A binder to this site on holo-[acyl-carrier-protein] synthase from Bacillota has to cover exposed β-strands, where greasy side chains lie among serines, charged groups and backbone that can accept or donate hydrogen bonds. It must bury the nonpolar surface without stranding the polar atoms. The structures and binding changes described here are a model's predictions, and none comes from observation.

The target sequence is: MNGSVGMDLAEISRIRKAMENPRFLLEFFTESERAYITARHTPEQSAAGAWAAKEAFSKAVGTGVRGWSLREVEVLHDPLGQPVLRLHGRAAQQFSDYAFSLSISHTDTMAAAVVLAEKQGGK

The starting binder, of 68 residues, is: DDSDYEDFQFDSLETILRALMSEAKKTARDYVADNEGLDEDDEEAKEILKLLKKAAKDLPKKIEKRNQ

Predicted complex (target, then binder):
């Protein structure tokens, strides 16, 4: 079984500034992601975590954002509030043989995300 | 290999953890390099590495619970 790791950091202040333009959330986040983010006590912290997660995913798969888009890699949350990845569109097609694990941590100023990509099946 | 990133075989959770810690150090180093006024000895740089390690350590626990 092959695996790869990606990590990224996002400065919360830079995400807060990016969010001043409403096109930022619309372009890079799905409706479900935006609903979660805007409902949080600190929306910019949640957005920074999700942004870092999407970038960490891109590093983990190692292809760059080619033939798919960051909106197709959704950062959702389970009933306990733990972040999970869901792929759709071309990303789901391209990485159909993979399982992903995601972890996000924050400080007051920084979000960190780690993605483990595991290629499934007997290769 | 078909990847631009380093691939590895997952023989154990220990192997996964080692890869995660190596990537955490690389990521922190890259952040320091991109922030000209920041030094590896600065408290901010140490806190960034600590944050990455914390996120990394949570992944093996998620994998273990999933397999139980």
């Amino acid at each position: 079984m092959n695996g790869s790791v990606g990590m990224d950091l996002a400065e919360i202040s830079r995400i807060r500034k990016a969010m001043e333009n409403p096109r930022f959330l619309l372009e890079f986040f799905t409706e479900s992601e935006r609903a979660y983010i805007t409902a949080r006590h600190t929306p910019e912290q949640s957005a920074a975590g999700a942004w870092a997660a999407k970038e960490a995913f891109s590093k983990a798969v190692g292809t760059g954002v080619r033939g798919w888009s960051l909106r197709e890699v959704e950062v959702l949350h389970d009933p306990l509030g733990q972040p999970v990845l869901r792929l759709h569109g071309r990303a789901a097609q391209q990485f159909s043989d993979y399982a992903f694990s995601l972890s996000i941590s924050h400080t007051d100023t920084m979000a960190a995300a780690v993605v483990l990509a595991e290629k499934q099946g007997g290769k | 290999d078909d990847s631009d990133y380093e691939d590895f075989q997952f023989d154990s959770l220990e192997t996964i953890l080692r890869a995660l810690m190596s990537e955490a150090k690389k990521t922190a180093r890259d952040y320091v390099a991109d922030n000209e006024g920041l030094d590896e000895d600065d408290e901010e740089a140490k806190e960034i590495l600590k944050l990455l390690k914390k996120a990394a350590k949570d992944l093996p626990k998620k994998i273990e619970k999933r397999n139980q």

The binder's N-terminal loop runs beside the start of the target chain. Its first helix covers target Val5, Met7 and Leu9, and its second crosses the stretch from target Ser101 to Leu116. Every swap is made in the binder, and each round is compared with the running best, initially this design.

With Tyr5→Glu + Leu20→His + Leu59→Tyr, the modelled interaction gets much weaker. Loop residue Tyr5 has no stable partner, but Leu20 in the first helix rests on target Val5 and Met7, and Leu59 in the second on target Ser101, Leu102, Ser103 and Val114. The variant cannot be placed reliably, perhaps because polar rings fit poorly where leucines lay.

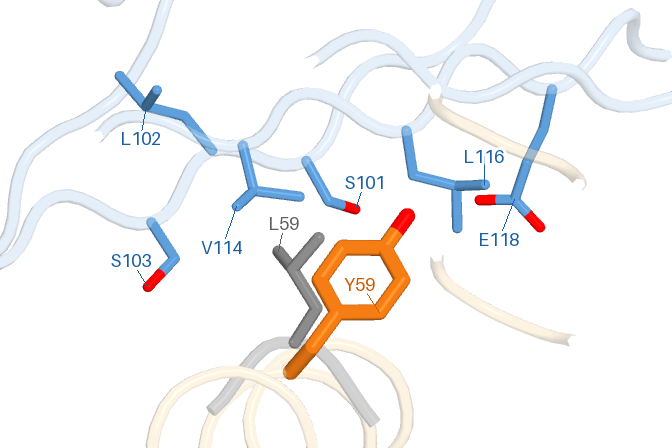
Leu59→Tyr, overlaid on the earlier design's pose near target Ser101, Leu102, Ser103 and Val114, with the old side chain gray, the new one orange and target residues blue. Only one of the repeated predictions is pictured each time, with dashes for its possible hydrogen bonds; the text follows the consensus of the predictions, so the two can differ.

Glu23→Ala + Tyr31→Lys + Glu47→Arg + Ile63→Val also makes the modelled interaction far weaker, leaving the binder's position uncertain. In the first helix, Glu23 lies against target Val5 and Met7, while Tyr31 covers target Leu9 and Met110 and hydrogen-bonds to Glu11. In the second, Glu47 is free and Ile63 meets target Leu116. Losing tyrosine's combined ring and hydroxyl is one plausible cost.

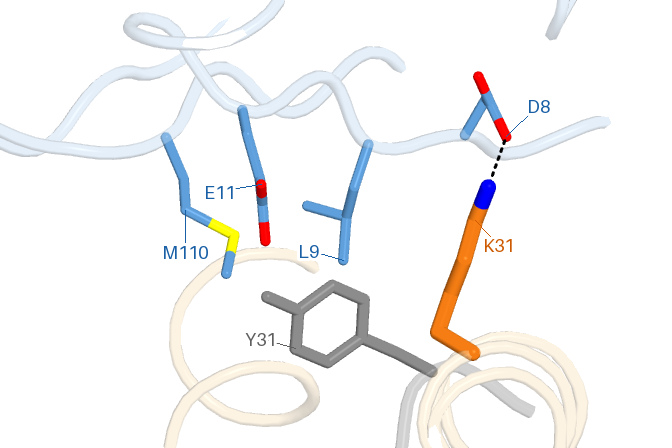
Tyr31→Lys beside target Leu9, Glu11 and Met110.

The second-helix pair Ile48→Met + Asp58→Asn weakens the modelled interaction. Met48 keeps isoleucine's contact with target Leu9 and adds Met110, while Asn58 grazes target Ser105 as well as Ser103. Binder Leu51 and Leu52 also gain neighbours, so the contacts do not explain the decline.

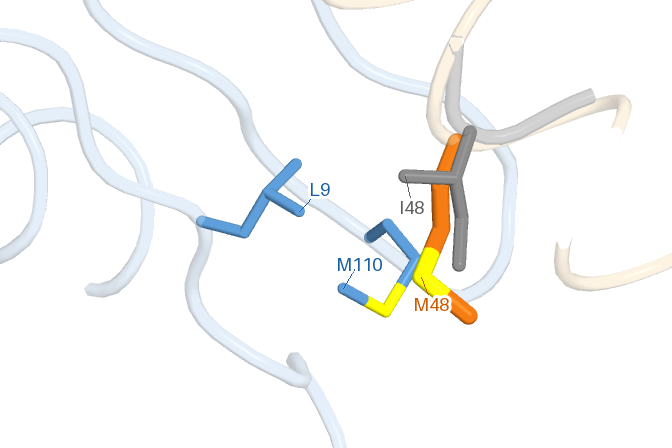
Ile48→Met with target Leu9 and Met110.

Gln9→Arg + Leu20→Ala + Asp58→Val + Leu59→Ala leaves the modelled interaction much weaker, with no dependable arrangement. Loop residue Gln9 had hydrogen-bonded to target Asn2, whereas Asp58 was marginal. Shrinking both leucines to methyl groups probably uncovers target Val5, Met7 and Val114.

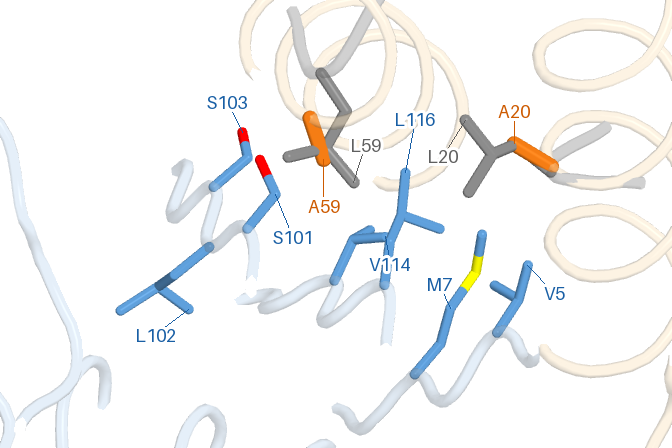
Leu59→Ala and Leu20→Ala with target Val5, Met7, Leu102 and Val114.

Under Phe10→Lys + Ala55→His + Lys62→Leu + Ile63→His, the modelled interaction again becomes far weaker, and the complex is ill defined. Charged or polar groups replace loop residue Phe10 and Ile63, both of which cover target Leu116. In the second helix, Ala55 sits close enough for a backbone hydrogen bond to target Ser103, so histidine may crowd it, and leucine cannot reproduce the side-chain bond Lys62 can offer the backbone of target Leu102.

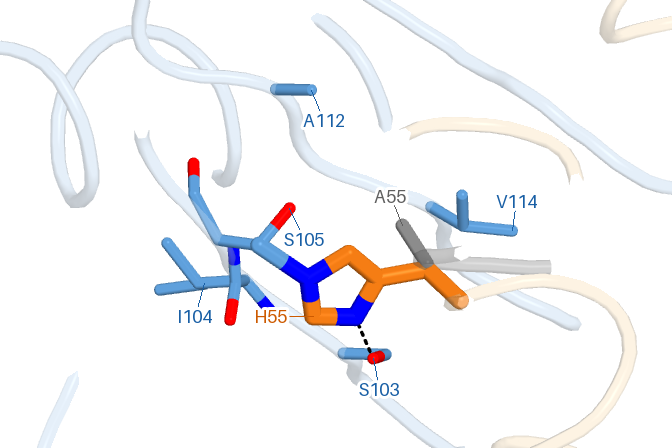
Ala55→His near target Ser103, Ser105, Ala112 and Val114.

Glu43→Pro + Asn67→Arg makes the modelled interaction stronger, and both second-helix swaps enter the running best. Neither original residue engages the target steadily, nor does Pro43. The long, positive Arg67, however, forms a salt bridge with target Glu118, the likeliest source of the gain, although the swaps are not tested apart. Binder Ile48 also reaches target Met110.

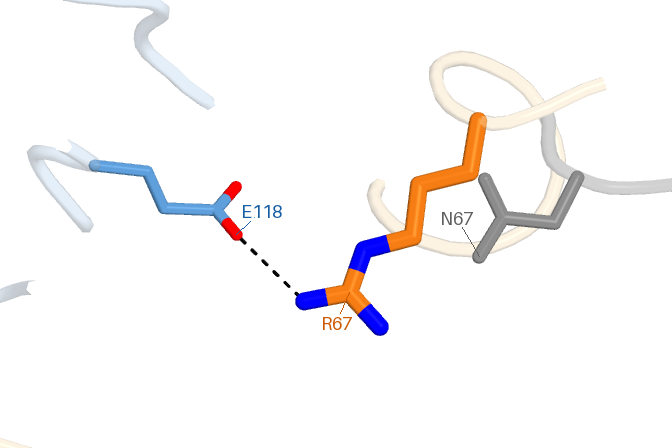
Asn67→Arg with target Glu118.

The modelled interaction is far weaker after Thr27→Met + Leu51→Ser + Lys62→Glu + Arg66→Tyr, and no trustworthy placement emerges. Thr27 in the first helix had touched target Met7 and Leu9, and Arg66 in the second had bonded to target Ser101 and Glu118. Serine is probably too small to replace Leu51 against target Ser105, His106, Thr107, Met110 and Ala112, and Glu62 lacks lysine's donor for the target backbone.

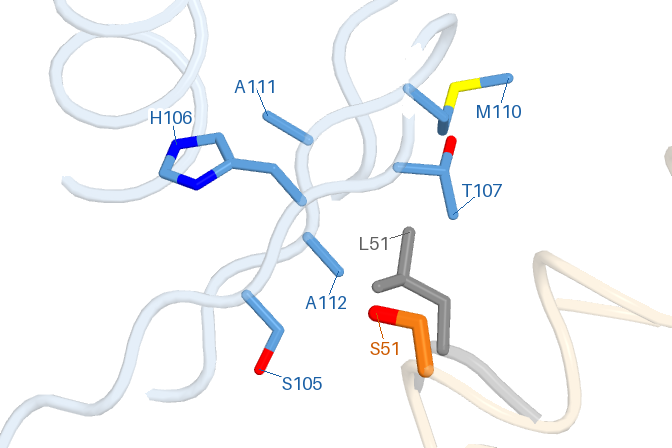
Leu51→Ser, superimposed on the earlier design's pose, with target Ser105, His106, Thr107, Met110 and Ala112.

Leu20→Met + Glu47→Leu yields a much weaker modelled interaction. Met20 retains target Val5 but loses Met7, and binder Ile48 loses target Met110. Position 47 stays off the target, so its leucine adds grease with no evident partner. Either swap could be responsible.

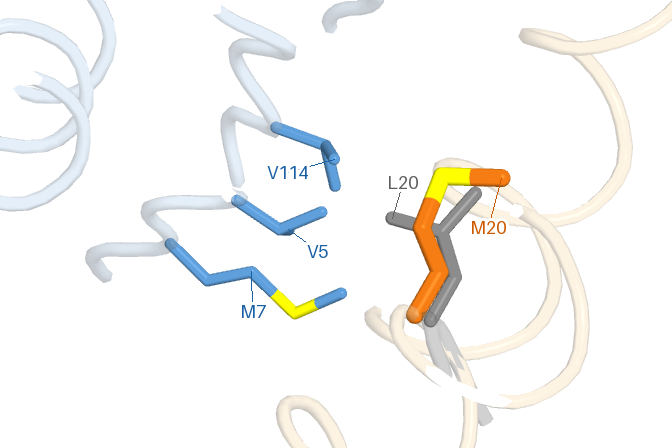
Leu20→Met near target Val5, Met7 and Val114.

With Glu47→Asp + Leu51→Asn + Lys54→Leu, all in the second helix, the modelled interaction gets weaker. Asp47 brushes target Thr107, and Leu54 gives up a faint contact with target Ser105. Asn51 hydrogen-bonds to target Ser105 and the backbone of His106 but abandons Met110 and Ala112, suggesting that new polar bonds do not repay the lost nonpolar burial.

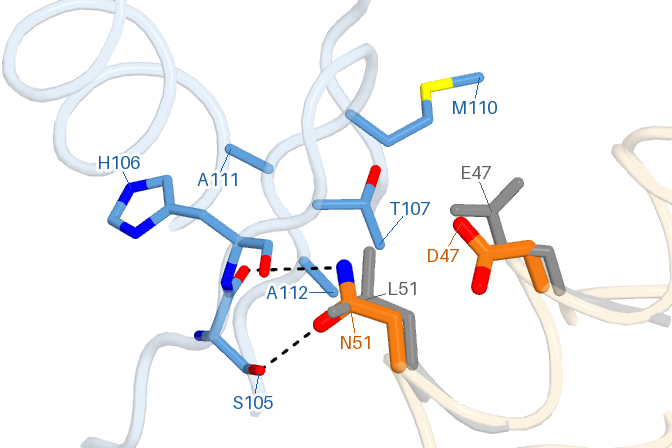
Leu51→Asn and Glu47→Asp with target Ser105, His106, Thr107, Met110 and Ala112.

A weaker modelled interaction also follows Glu6→Lys + Gln9→Thr + Arg66→Leu. In the loop, Lys6 gains contact with target Val5, and position 9 has no steady partner before or after. Leu66 only skims target Ser101, surrendering arginine's hydrogen bond there, its contact with Ala99 and its salt bridge to Glu118. These losses are conspicuous, but their share of the result is unknown.

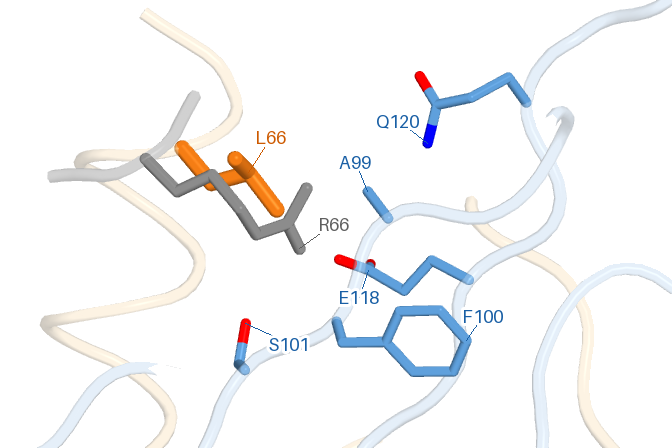
Arg66→Leu beside target Ala99, Ser101 and Glu118.

Phe8→Thr + Leu20→Met + Glu23→Val + Ala56→His makes the modelled interaction far weaker, without a credible binding arrangement. Loop residue Phe8 is unengaged in the running best, but the other three all border target Met7. Reshaping two first-helix contacts while enlarging Ala56 in the second helix may spoil the fit around that methionine.

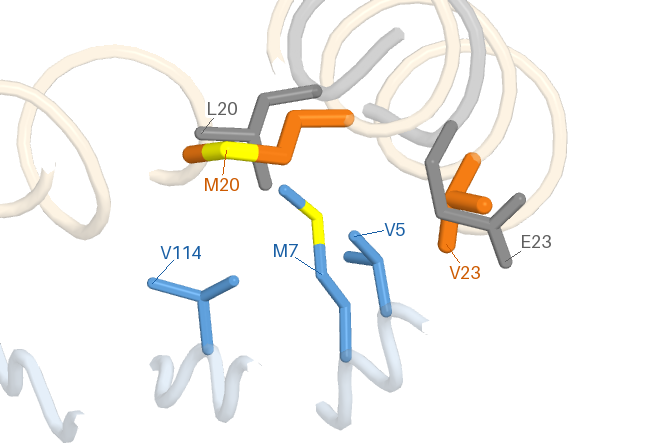
Leu20→Met and Glu23→Val with target Val5, Met7 and Val114.

For Phe10→Trp + Leu52→Met + Leu59→Phe, the modelled interaction is much weaker and the placement again unresolved. Phe10 has no lasting contact at this stage, while Leu52 in the second helix covers target Met7 and Leu9, and Leu59 spans target Ser101 to Ser103. All three stay hydrophobic, which points to shape. As with tyrosine, a ring at position 59 may be too bulky.

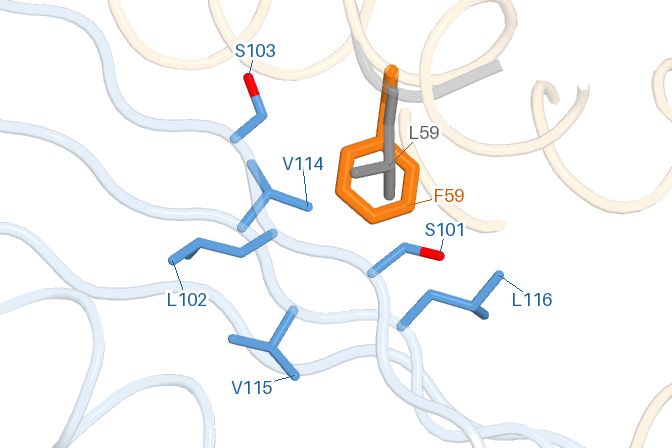
Leu59→Phe near target Ser101, Leu102, Ser103 and Val114.

Phe8→Tyr + Asp39→Glu + Leu59→Ile + Arg66→Ala strengthens the modelled interaction, and all four swaps join the running best. Ile59 keeps leucine's contacts and adds target Val114 and Leu116, so its branched shape seems to suit this surface. Binder Tyr8 and Phe10 gain backbone-to-backbone hydrogen bonds with target Gly3 and Met1, respectively, while loop position 39 remains free. Ala66 forfeits all of arginine's contacts, which are evidently dispensable in this combination.

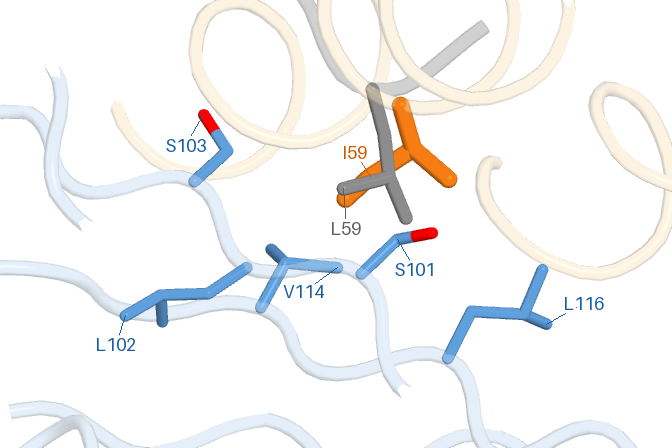
Leu59→Ile with target Ser101, Leu102, Ser103, Val114 and Leu116.

The modelled interaction weakens with Leu20→Met + Thr27→Glu. This time Met20 holds both target Val5 and Met7. Glu27 still touches Met7 and gains a salt bridge to target Lys59, but it approaches the negative target Asp8, where repulsion may offset the benefit. The binder loop also loses its bonds to target Gly3 and Asn2, and Tyr8 replaces Phe10 in bonding to target Met1.

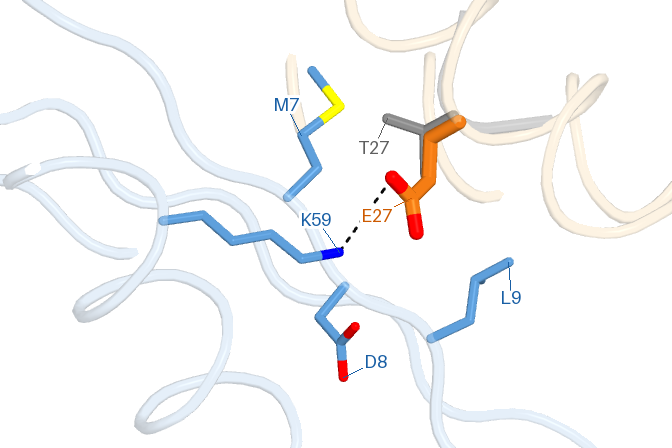
Thr27→Glu among target Met7, Asp8, Leu9 and Lys59.

Ala56→Met + Asp58→His + Ile63→Arg, along the second helix, leaves the modelled interaction far weaker. Met56 just reaches target Met7 and no longer Val114, His58 loses a light touch on target Ser103, and Arg63 finds no stable partner. Exchanging the nonpolar cover of target Leu116 for a charge is a likely contributor.

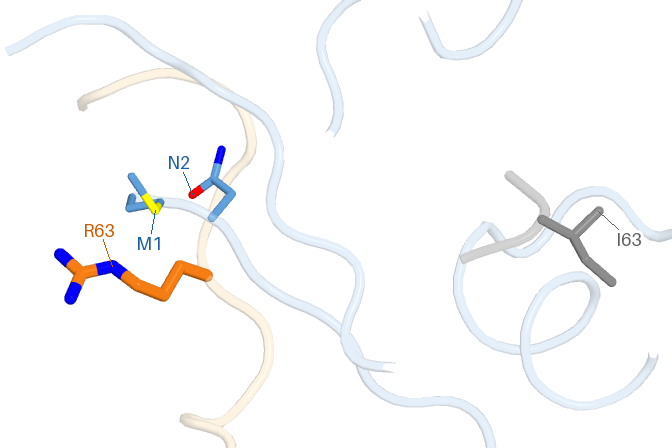
Ile63→Arg, with the old binder overlaid on the new pose and target Met1 and Asn2 drawn.

With Asp7→Glu + Gln9→Asn + Ile63→Val, the modelled interaction gets stronger, and the running best takes all three. Val63 still covers target Leu116. In the loop, Glu7 skims target Gly3 but no longer Ser4, and Asn9 trades a hydrogen bond to target Asn2 for light contact with Met1 and Asn2. The gain may arise indirectly: binder Glu6 and Asp11 now hydrogen-bond to target Ser4 and Met1, and Glu23 reaches target Gly6, although binder Ile16 leaves target Leu116.

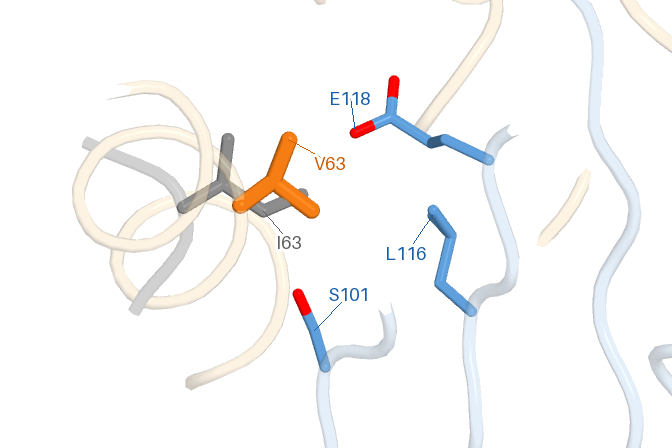
Ile63→Val with target Ser101, Leu116 and Glu118.

That design is the best overall, with a confidently predicted interface and a modelled interaction far stronger than at the start. It carries Asp7→Glu + Phe8→Tyr + Gln9→Asn + Asp39→Glu + Glu43→Pro + Leu59→Ile + Ile63→Val + Arg66→Ala + Asn67→Arg.

Its sequence is: DDSDYEEYNFDSLETILRALMSEAKKTARDYVADNEGLEEDDPEAKEILKLLKKAAKDIPKKVEKARQ

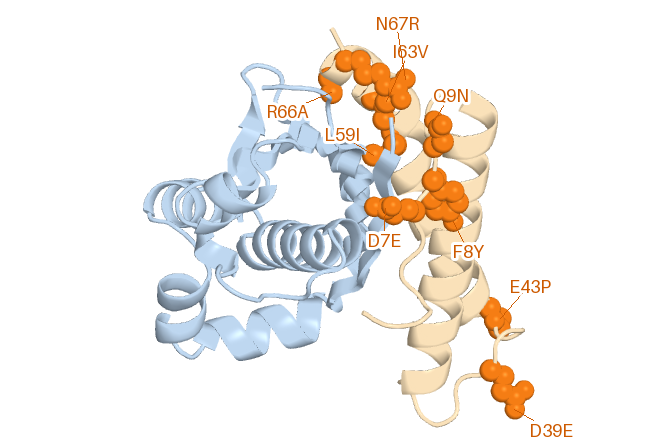
The final complex, with the target pale blue, the binder pale orange and side chains that differ from the start as orange spheres.

For this target, the predictions favor aliphatic side chains fitted closely to the strands: binder Leu20, Ile48 and Leu52 over target Val5, Met7 and Leu9, Leu51 against Met110 and Ala112, and Ile59 and Val63 over Val114 and Leu116. Small residues at binder positions 24, 55 and 56, and an uncharged Thr27, accompany this packing. Around it, binder Tyr31 bonds to target Glu11, Lys62 to the backbone of target Leu102, and Arg67 to target Glu118, while the loop bearing Tyr8 and Phe10 pairs with the target's N-terminal backbone. Because swaps always come in groups, the cautions are inferences. The predictions disfavor rings or alanine at binder position 59, replacing Leu20, polar residues at 51 or 63, bulk at 55 or 56, and a negative charge beside target Asp8.